Interviewer: A loop lysine, reached by both side chain and backbone of an antibody's CDR-H3, marks this site on 50S ribosomal protein L14e from an Altiarchaeales archaeon.

The target sequence is: MVAGSNPVGPTFGKISKNLKMIMKVGRVCRLVRGKYAGEYCVIVERLDKNFVVVDGDKIKRKKVNILHLEPLPDVIKIKKTYSSEKIKNLFRKEFLENYGK

The starting Fv is: VH: EVQLVESGGDLVKPGGSLKLSCAASGFTFRNYDMSWVRQTPDKRLEWVATIVYNGVVSYYPDTVKGRFTISRDNAKNTLYLQMSSLKSEDTAMYYCTREGDFDGPYYHFFEYWGQGTSVTVSS VL: NIMMTQSPSSLAVSAGEKVTMNCKSSQSLVGGYYGDNYLAWYQQKPGQSPKLLIYWASKRASGVPDRFTGSGSGTDFTLTISSVQTEDLAVYYCHQVKNDIGQTFGGGTKLEIK

A model of the two together, with the target as the first chain:
């Protein structure tokens, strides 16, 4: 299902390529599946074409299938080696405190 | 060439305050996390503060938390350490340090160190 | 906090000899998806600031001679100088960044050349 949201053909001509470029370290996303569906997170590492590691305010750093993420336009500059506490605080300051305002 | 030049070290009395500066050049300052590390007279090294590249979060060990404030002015390429309620245990050489590039091999490690500025807290 | 213990506190060797010094952490420094060791070594020559020598436990920083080798994993790490030079007179510090909001250094190992 989430794969269908990636462009395919002319109208959706930026499918897997755009998703790979979009799903980069620092990308803010929303989880669309699982226990934490609706929660926001940030990509801290790209593992392969299908999986990333995310971190967030209410979720702990974990591996997630990119099809279970909705990317937002927001990008936060981070290192994958930042601790979850550093990521959480930066994510809170750079995104959550400003989101919906 | 990367350069970090600390200043503002002085002799102060216990309970006093002091503000250290670190002038940075030779790199795009706003792209790097920065830290202060001190070396006490017995030559031990102690991390005292880190501030992220955009200045929005900072971290301190319990030994200085609440008394020291790290800050940065990215327009002036300058790192600061505001110290208050100084104790004799704060006597040290204070080094400004830069972490490695986000995409480089050194990550969180302290790639560059300034020459240090000396702080003495004594009656 | 992660406690870092270095040994010996000092040693003296002749130029050309092999030197080994140790760093032990109170907790494993293994982290990340790939199991990297979050440890660095710094060299501080007399009258100078510390200089990054080894990062990720075993990788030499730029300009560091091949005679310097970092090794070990988990809680036990070693810095080896295969053939000590007179310019290697320094104090050597290990540094953990596994806890990047609670970083700590070892107490140092002072190397003297006879």
């Amino acid at each position: 299902m989430v794969a269908g949201s990636n462009p395919v053909g002319p109208t959706f001509g930026k499918i897997s390529k755009n998703l790979k470029m979009i799903m980069k370290v620092g990308r803010v996303c929303r989880l669309v599946r699982g226990k934490y569906a609706g929660e926001y997170c940030v990509i801290v590492e790209r593992l392969d074409k299908n999986f990333v590691v995310v971190d967030g305010d209410k979720i702990k750093r974990k591996k997630v299938n990119i099809l279970h993420l909705e990317p937002l336009p927001d990008v936060i500059k981070i290192k994958k080696t930042y601790s979850s506490e550093k990521i959480k605080n930066l994510f809170r300051k750079e995104f959550l405190e400003n989101y919906g305002k | 060439e990367v350069q970090l030049v600390e200043s503002g070290g002085d002799l102060v009395k216990p309970g006093g305050s002091l503000k250290l500066s670190c002038a940075a050049s030779g790199f795009t300052f706003r792209n790097y996390d920065m830290s202060w590390v001190r070396q006490t007279p017995d030559k031990r090294l102690e991390w005292v503060a880190t501030i992220v590249y955009n200045g929005v979060v900072s971290y301190y060990p319990d030994t200085v938390k609440g008394r020291f404030t790290i800050s940065r002015d990215n327009a002036k390429n300058t790192l600061y350490l505001q110290m208050s309620s100084l104790k004799s245990e704060d006597t040290a050489m204070y080094y400004c340090t830069r972490e490695g590039d986000f995409d480089g091999p050194y990550y969180h490690f302290f790639e560059y160190w300034g020459q240090g500025t000396s702080v003495t807290v004594s009656s | 906090n992660i406690m870092m213990t270095q040994s010996p506190s000092s040693l003296a060797v002749s130029a050309g000899e092999k030197v080994t010094m140790n760093c032990k952490s109170s907790q494993s420094l293994v982290g990340g998806y790939y199991g990297d060791n979050y440890l660095a070594w710094y060299q501080q020559k007399p009258g100078q600031s510390p200089k990054l020598l080894i990062y990720w436990a075993s990788k030499r920083a730029s300009g560091v001679p091949d005679r310097f080798t970092g090794s070990g994993s988990g809680t036990d790490f070693t810095l080896t100088i295969s053939s000590v030079q007179t310019e290697d007179l320094a104090v050597y510090y290990c540094h953990q960044v596994k806890n990047d909001i609670g970083q700590t250094f070892g107490g140092g190992t002072k190397l003297e050349i006879k």

Where does that lysine fit in?

Designer: It is K79, in a target loop running from I76 to S83. The site also includes a helical face from E85 to E94 and strand residues E45, L47 and K63. Antibody residues are marked VH or VL and numbered sequentially along each chain; unmarked residues are the target's. All structures and effects here are a structural model's predictions, plausible but unverified.

Interviewer: If VH Y107->E in CDR-H3 were adopted, would it be worth keeping for binding purposes?

Designer: Yes, predicted binding improves. The tyrosine rests against T81 and hydrogen-bonds to K79 through its backbone. Glutamate keeps both interactions and adds a hydrogen bond to T81, which may explain the gain. This mutant becomes the parent, the design that further substitutions build on.

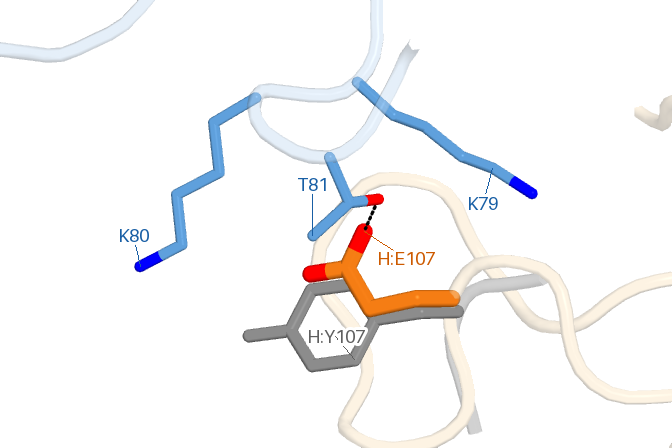
VH Y107->E near K79, K80 and T81, with the old side chain gray, the new one orange and the target's residues blue. Throughout, dashed lines are the polar contacts of just the one model drawn; the discussion ignores those that don't recur across predictions.

Interviewer: Do VH D33->Y in CDR-H1 and VL Y38->T in CDR-L1 together reduce binding?

Designer: Yes, predicted binding falls sharply, and no reliable pose emerges. In the parent, VH D33 hydrogen-bonds to Y82 and VL Y38 lies against T81. A bulky ring could crowd the first spot and a short threonine leave a gap at the second, but either could be responsible. Both are dropped.

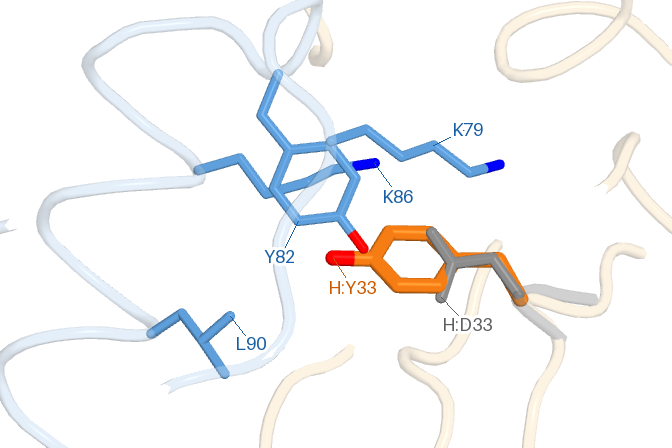
VH D33->Y near K79, Y82, K86 and L90.

Interviewer: Would VL Y33->I in CDR-L1 be considered an affinity-maturing change?

Designer: No, predicted affinity stays about flat. Tyrosine touches L47 and K63, while isoleucine touches L47 and E45. Next door, VL Y34 trades its L47 contact for a hydrogen bond to E45. This strand patch seems to accept a smaller hydrophobic side chain without rewarding it, so the parent stands.

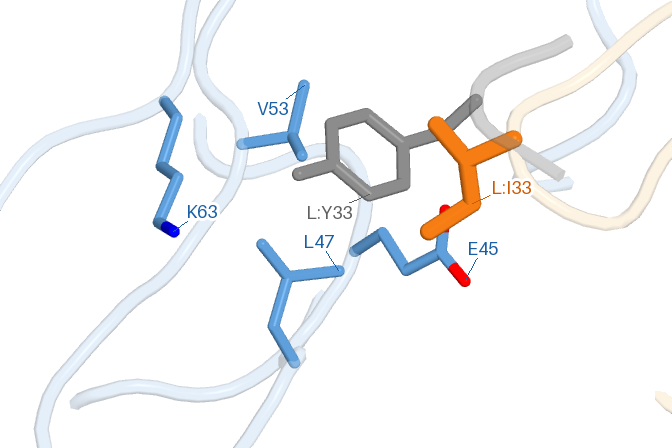
VL Y33->I near E45, L47, V53 and K63.

Interviewer: Would VH Y59->W in CDR-H2, with VH D101->R in CDR-H3, be worth keeping?

Designer: Not especially; modelled binding barely changes. Tryptophan still covers K86 but loses tyrosine's hydrogen bond to N89. VH D101 only grazes K79, and arginine finds no lasting partner. Elsewhere, VH D33 gains a salt bridge to K79 and VH V57 reaches L90, while VH F102 leaves Y82. These changes may offset one another, and neither substitution is kept.

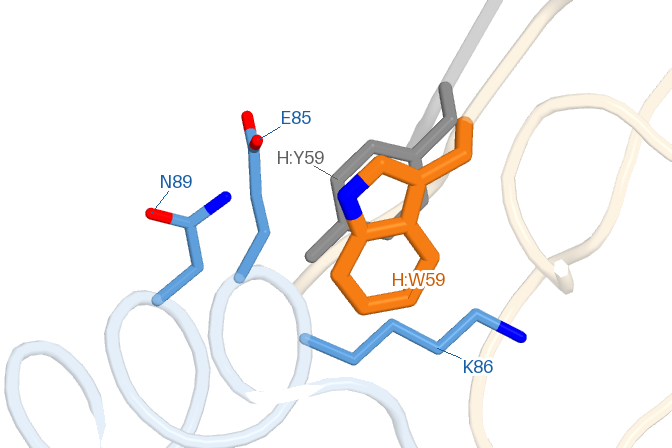
VH Y59->W near E85, K86 and N89.

Interviewer: Does combining VH V57->N in CDR-H2 with VL Y34->W in CDR-L1 reduce binding?

Designer: No, it increases predicted binding. Asparagine sits against N89 as valine does, perhaps a better match for that polar neighbour. Tryptophan keeps tyrosine's contacts with E45 and L47 and adds a hydrogen bond to E45; an indole offers both a broad face and an NH donor. VH N31 also gains a backbone hydrogen bond to K77, and VL D100 settles against K86. The credit cannot be divided, and both substitutions enter the parent.

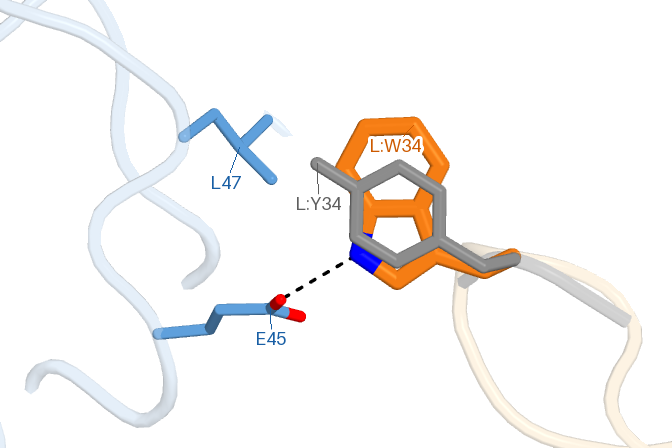
VL Y34->W beside E45 and L47.

Interviewer: Would VH Y59->D, VH F102->L in CDR-H3 and VL Y33->W together mature affinity?

Designer: No, they severely erode predicted affinity, and the pose shifts. Aspartate forms a salt bridge with K86 but gives up the ring contact and the N89 hydrogen bond. Phenylalanine spans K77, I78 and K79, whereas leucine reaches only K77. Tryptophan stays on L47 and swaps V53 for D48. Despite some new contacts elsewhere, VH G100 loses its backbone bond to K79 and VH E107 lets go of T81. A loosened hold on the loop is a plausible cause, and the parent is unchanged.

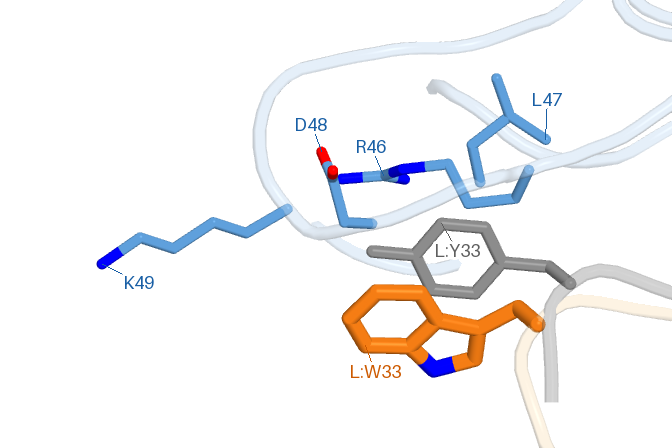
VL Y33->W near R46, L47, D48 and K49.

Interviewer: If the reversion VH E107->Y were adopted, would it be worth keeping?

Designer: No, predicted binding declines steeply, with no dependable pose. The substitution removes the glutamate that hydrogen-bonds to T81, which may matter in this parent. Yet the starting antibody docks with tyrosine here, so the contacts don't explain the size of the loss. Glutamate stays.

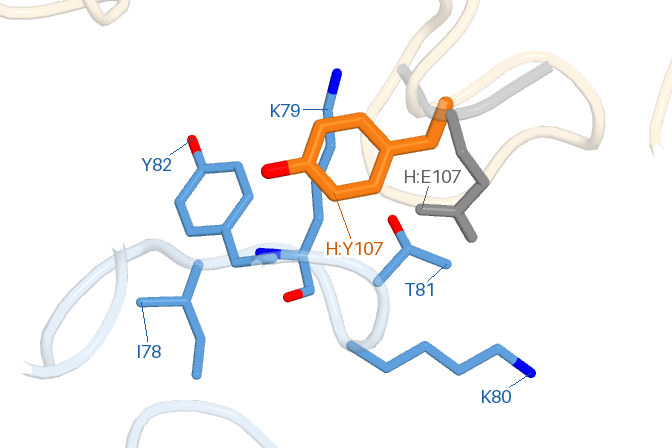
VH E107->Y near the target loop from I78 to Y82.

Interviewer: Does VH V56->R in CDR-H2 reduce binding?

Designer: Yes, it reduces predicted binding. Valine leans against K93. Arginine gives that up for backbone-mediated hydrogen bonding with K93 and a salt bridge to E94, and VH D33 gains a salt bridge to K79. Those gains don't account for a decline. Possibly a long, flexible cation beside a lysine costs more than an exposed salt bridge repays. Valine is retained.

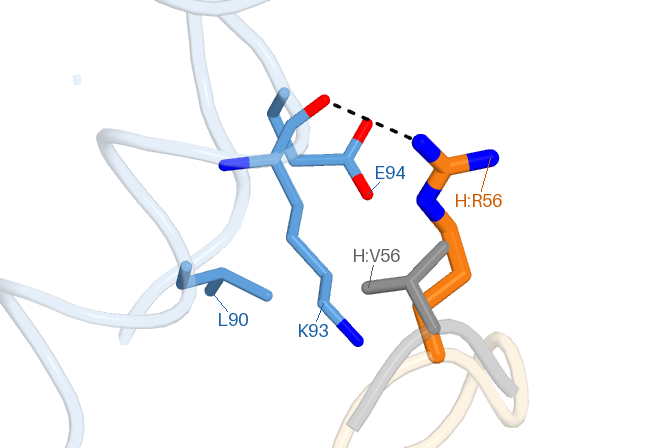
VH V56->R near L90, K93 and E94.

Interviewer: Would VH S58->T in CDR-H2, with VH E107->Y and VH H108->S in CDR-H3, count as affinity maturation?

Designer: Yes, predicted affinity matures. Neither serine nor threonine at VH 58 holds on to the target. VH Y107 keeps the backbone bond to K79 and, in place of glutamate's hydrogen bond to T81, spreads along K79, K80 and T81. VH S108 still hydrogen-bonds to T81 but gives up histidine's packing and its bonds to the backbone of T81 and Y82. VH N31 also loses a hydrogen bond to K77, though its backbone bond remains. The whole set goes into the parent.

Interviewer: How does that square with the same reversion made alone?

Designer: Its effect evidently depends on context. My inference is that a small serine gives the neighbouring ring room to lie along the loop, although a contribution from VH T58 cannot be excluded.

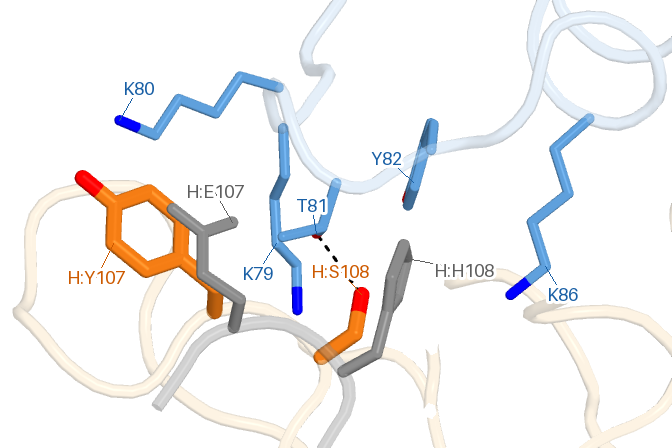
VH H108->S and VH E107->Y near K79, K80, T81 and Y82.

Interviewer: Would VH Y53->D and VH Y59->D, both in CDR-H2, be worth adopting?

Designer: No, computed binding declines drastically, and the complex has no trustworthy pose. VH Y53 hydrogen-bonds to the K77 backbone and covers K77 and L90, while VH Y59 engages K86 and N89. Acids might seem suited to so many lysines, but lysine also has a long hydrocarbon stem, which a ring can cover and a short aspartate hardly can. Both tyrosines stay.

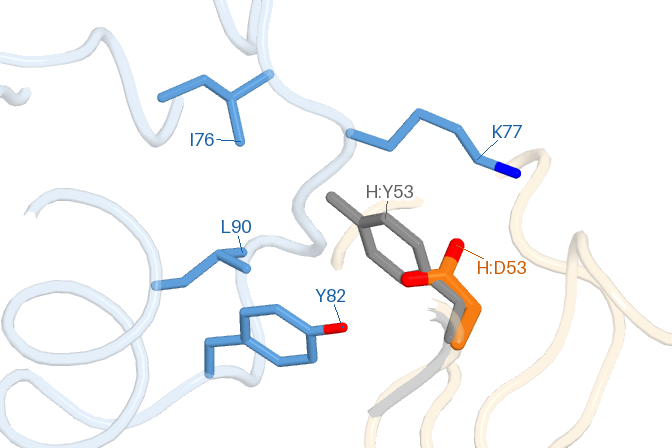
VH Y53->D near I76, K77, Y82 and L90.

Interviewer: Does VH N31->L in CDR-H1, with VH Y107->L, reduce binding?

Designer: Yes, greatly in the prediction, which yields no settled pose. The parent residues bond to K77 and K79 through their backbones, something leucine could do in principle. The loss may instead reflect removing the ring along K79 to T81, or placing a greasy side chain at a polar edge. Neither is carried forward.

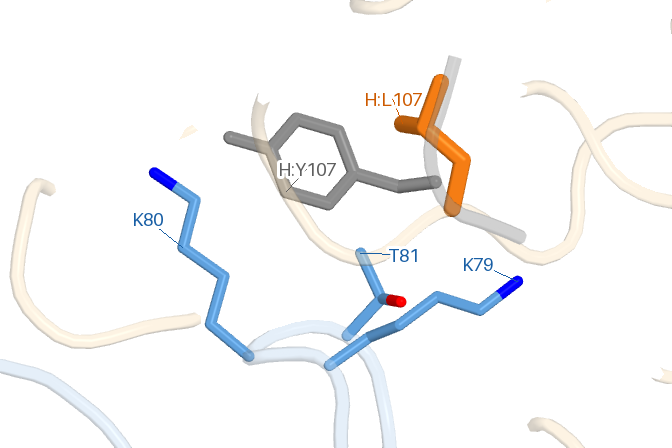
VH Y107->L near K79, K80 and T81.

Interviewer: Would VL A61->E in CDR-L2 be an affinity-maturing change?

Designer: No, expected affinity stays essentially level. Neither alanine nor glutamate makes a persistent contact, so the added charge seems too distant to help. The parent keeps alanine.

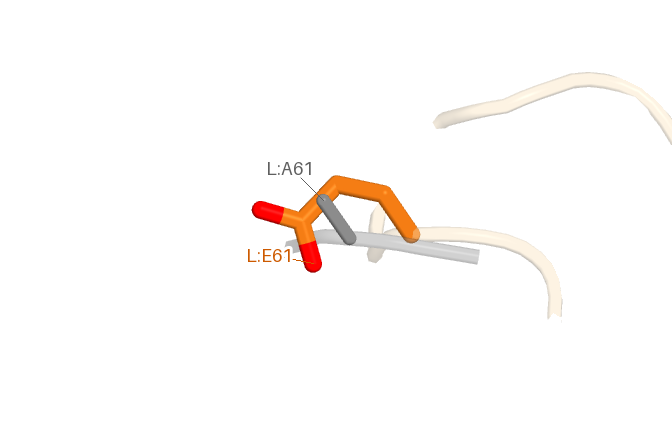
VL A61->E, with no target residue close enough to be drawn.

Interviewer: If VH N54->L in CDR-H2 and VL Y33->L were adopted, would they be worth keeping?

Designer: No, predicted binding drops heavily, leaving no credible pose. VH N54 hydrogen-bonds to E94, which a leucine side chain cannot do, and VL Y33 lies against L47 and K63. Since isoleucine is tolerated at VL 33 in an earlier parent, I suspect VH 54 more, but this pair doesn't isolate it. Both are discarded.

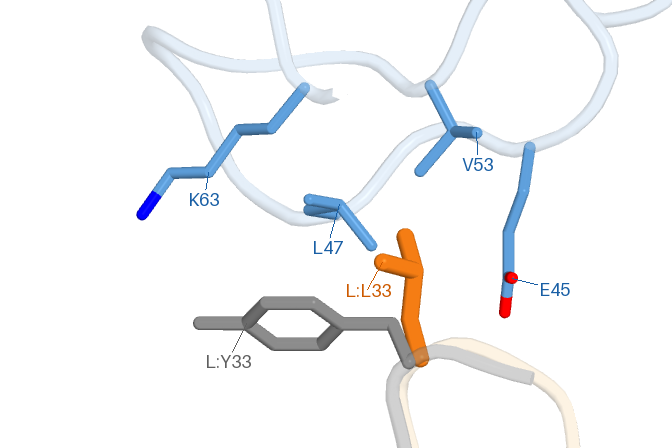
VL Y33->L near E45, L47, V53 and K63.

Interviewer: Does VH E99->Y in CDR-H3 reduce binding?

Designer: Yes, predicted binding is far weaker. Glutamate forms a salt bridge with K79, whereas tyrosine only brushes it. The pose moves, and VH G100 loses its backbone bond to the same lysine. As this substitution comes alone, it is good evidence that the acid helps hold CDR-H3 on the loop. VH E99 remains.

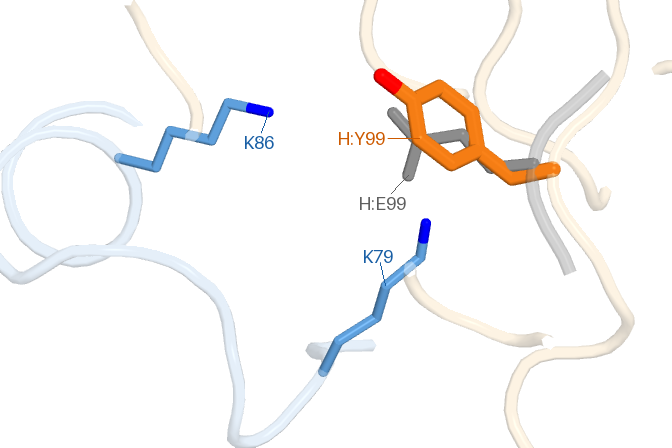
VH E99->Y near K79 and K86.

Interviewer: Would VH T50->Q and VH N57->E in CDR-H2, plus VL W56->T in CDR-L2, mature affinity?

Designer: No, modelled affinity erodes badly. Glutamine hydrogen-bonds to K86, and glutamate lies against N89, L90 and K93, where the parent residues now make only glancing contact. New polar links to K86, K80 and E45 appear elsewhere too. However, threonine loses tryptophan's contact with T81, VH V56 leaves K93, and VL D100 no longer nestles against K86. The lost packing may outweigh the polar gains. None is kept.

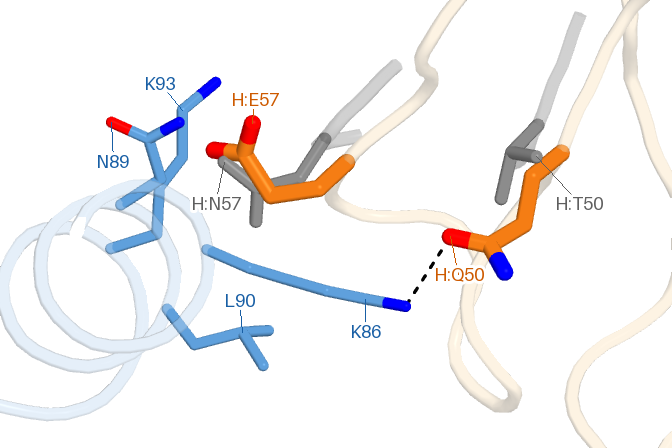
VH N57->E and VH T50->Q near K86, N89, L90 and K93.

Interviewer: Would VH N54->K, VH Y59->L and VL D36->Q in CDR-L1 be worth keeping together?

Designer: No, predicted binding declines sharply, and the pose is unresolved. Each disturbs a polar interaction of the parent: VH N54 with E94, VH Y59 with N89, and the salt bridge from VL D36 to K80. Lysine could pair with E94, but it would also sit near K93. The blame cannot be assigned, and the parent stands.

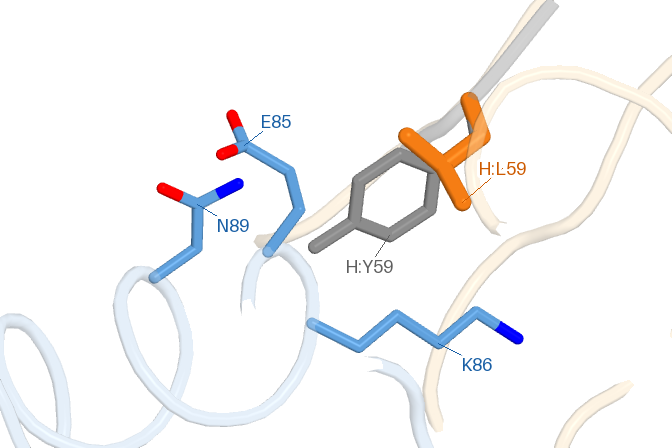
VH Y59->L near E85, K86 and N89.

Interviewer: Do VH Y59->F and VH F102->L reduce binding?

Designer: Yes, by a large margin in the prediction. Phenylalanine at VH 59 keeps the K86 contact but lacks the hydroxyl for N89. Leucine at VH 102 still touches K77 and K79 but loses I78 and Y82. The mutant with VH W59 also lacks the N89 bond and holds level, so I lean toward the leucine as the cause, though it never appears alone. Both are left out.

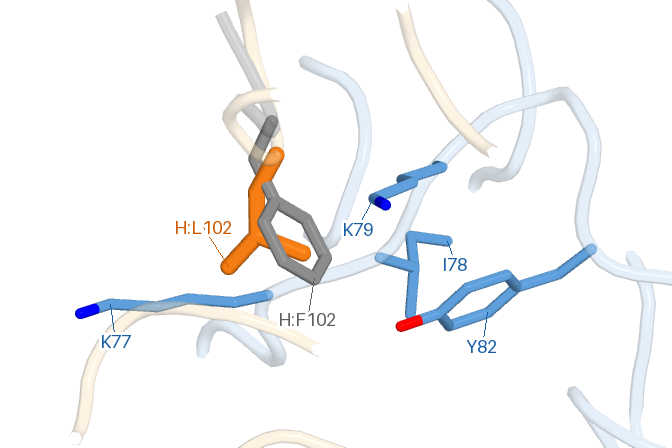
VH F102->L near K77, I78, K79 and Y82.

Interviewer: Which design is best overall?

Designer: The one carrying VH V57->N, VH S58->T, VH H108->S and VL Y34->W, with VH 107 back at tyrosine. It is predicted to bind far better than the start, with a confidently modelled interface.

Its sequence is: VH: EVQLVESGGDLVKPGGSLKLSCAASGFTFRNYDMSWVRQTPDKRLEWVATIVYNGVNTYYPDTVKGRFTISRDNAKNTLYLQMSSLKSEDTAMYYCTREGDFDGPYYSFFEYWGQGTSVTVSS VL: NIMMTQSPSSLAVSAGEKVTMNCKSSQSLVGGYWGDNYLAWYQQKPGQSPKLLIYWASKRASGVPDRFTGSGSGTDFTLTISSVQTEDLAVYYCHQVKNDIGQTFGGGTKLEIK

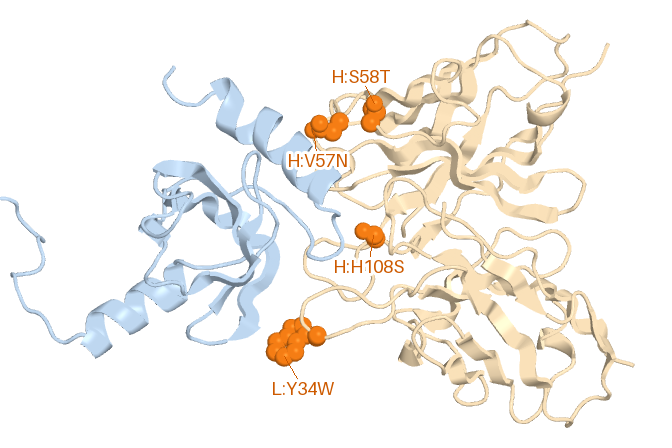
The final complex, with the target pale blue, the binder pale orange and side chains that differ from the start as orange spheres.

Interviewer: What does this target want from a binder?

Designer: The predictions favor a close hold on the loop around K79: an acid at VH 99, backbone bonds from VH G100 and VH Y107, and an aromatic at VH 102. Tyrosine at VH 107 is favored alongside VH S108 and VH T58, while glutamate does better when VH 108 is histidine.

On weaker evidence, mostly from combined substitutions or contacts alone, they favor rings at VH 53 and VH 59 against K77 and K86, at VL 38 and VL 56 against T81, and tryptophan at VL 34 for E45 and L47. Polar partners complete the interface: VH D33 for Y82, VH N54 for E94, VL D36 for K80, and VL D100 for S83 and K86.

They disfavor tyrosine in place of the acid facing K79, arginine in place of the compact VH V56, and combinations that shrink the rings on the loop. On this lysine-rich surface, a new salt bridge or hydrogen bond is not predicted to help reliably when it comes at the cost of packing.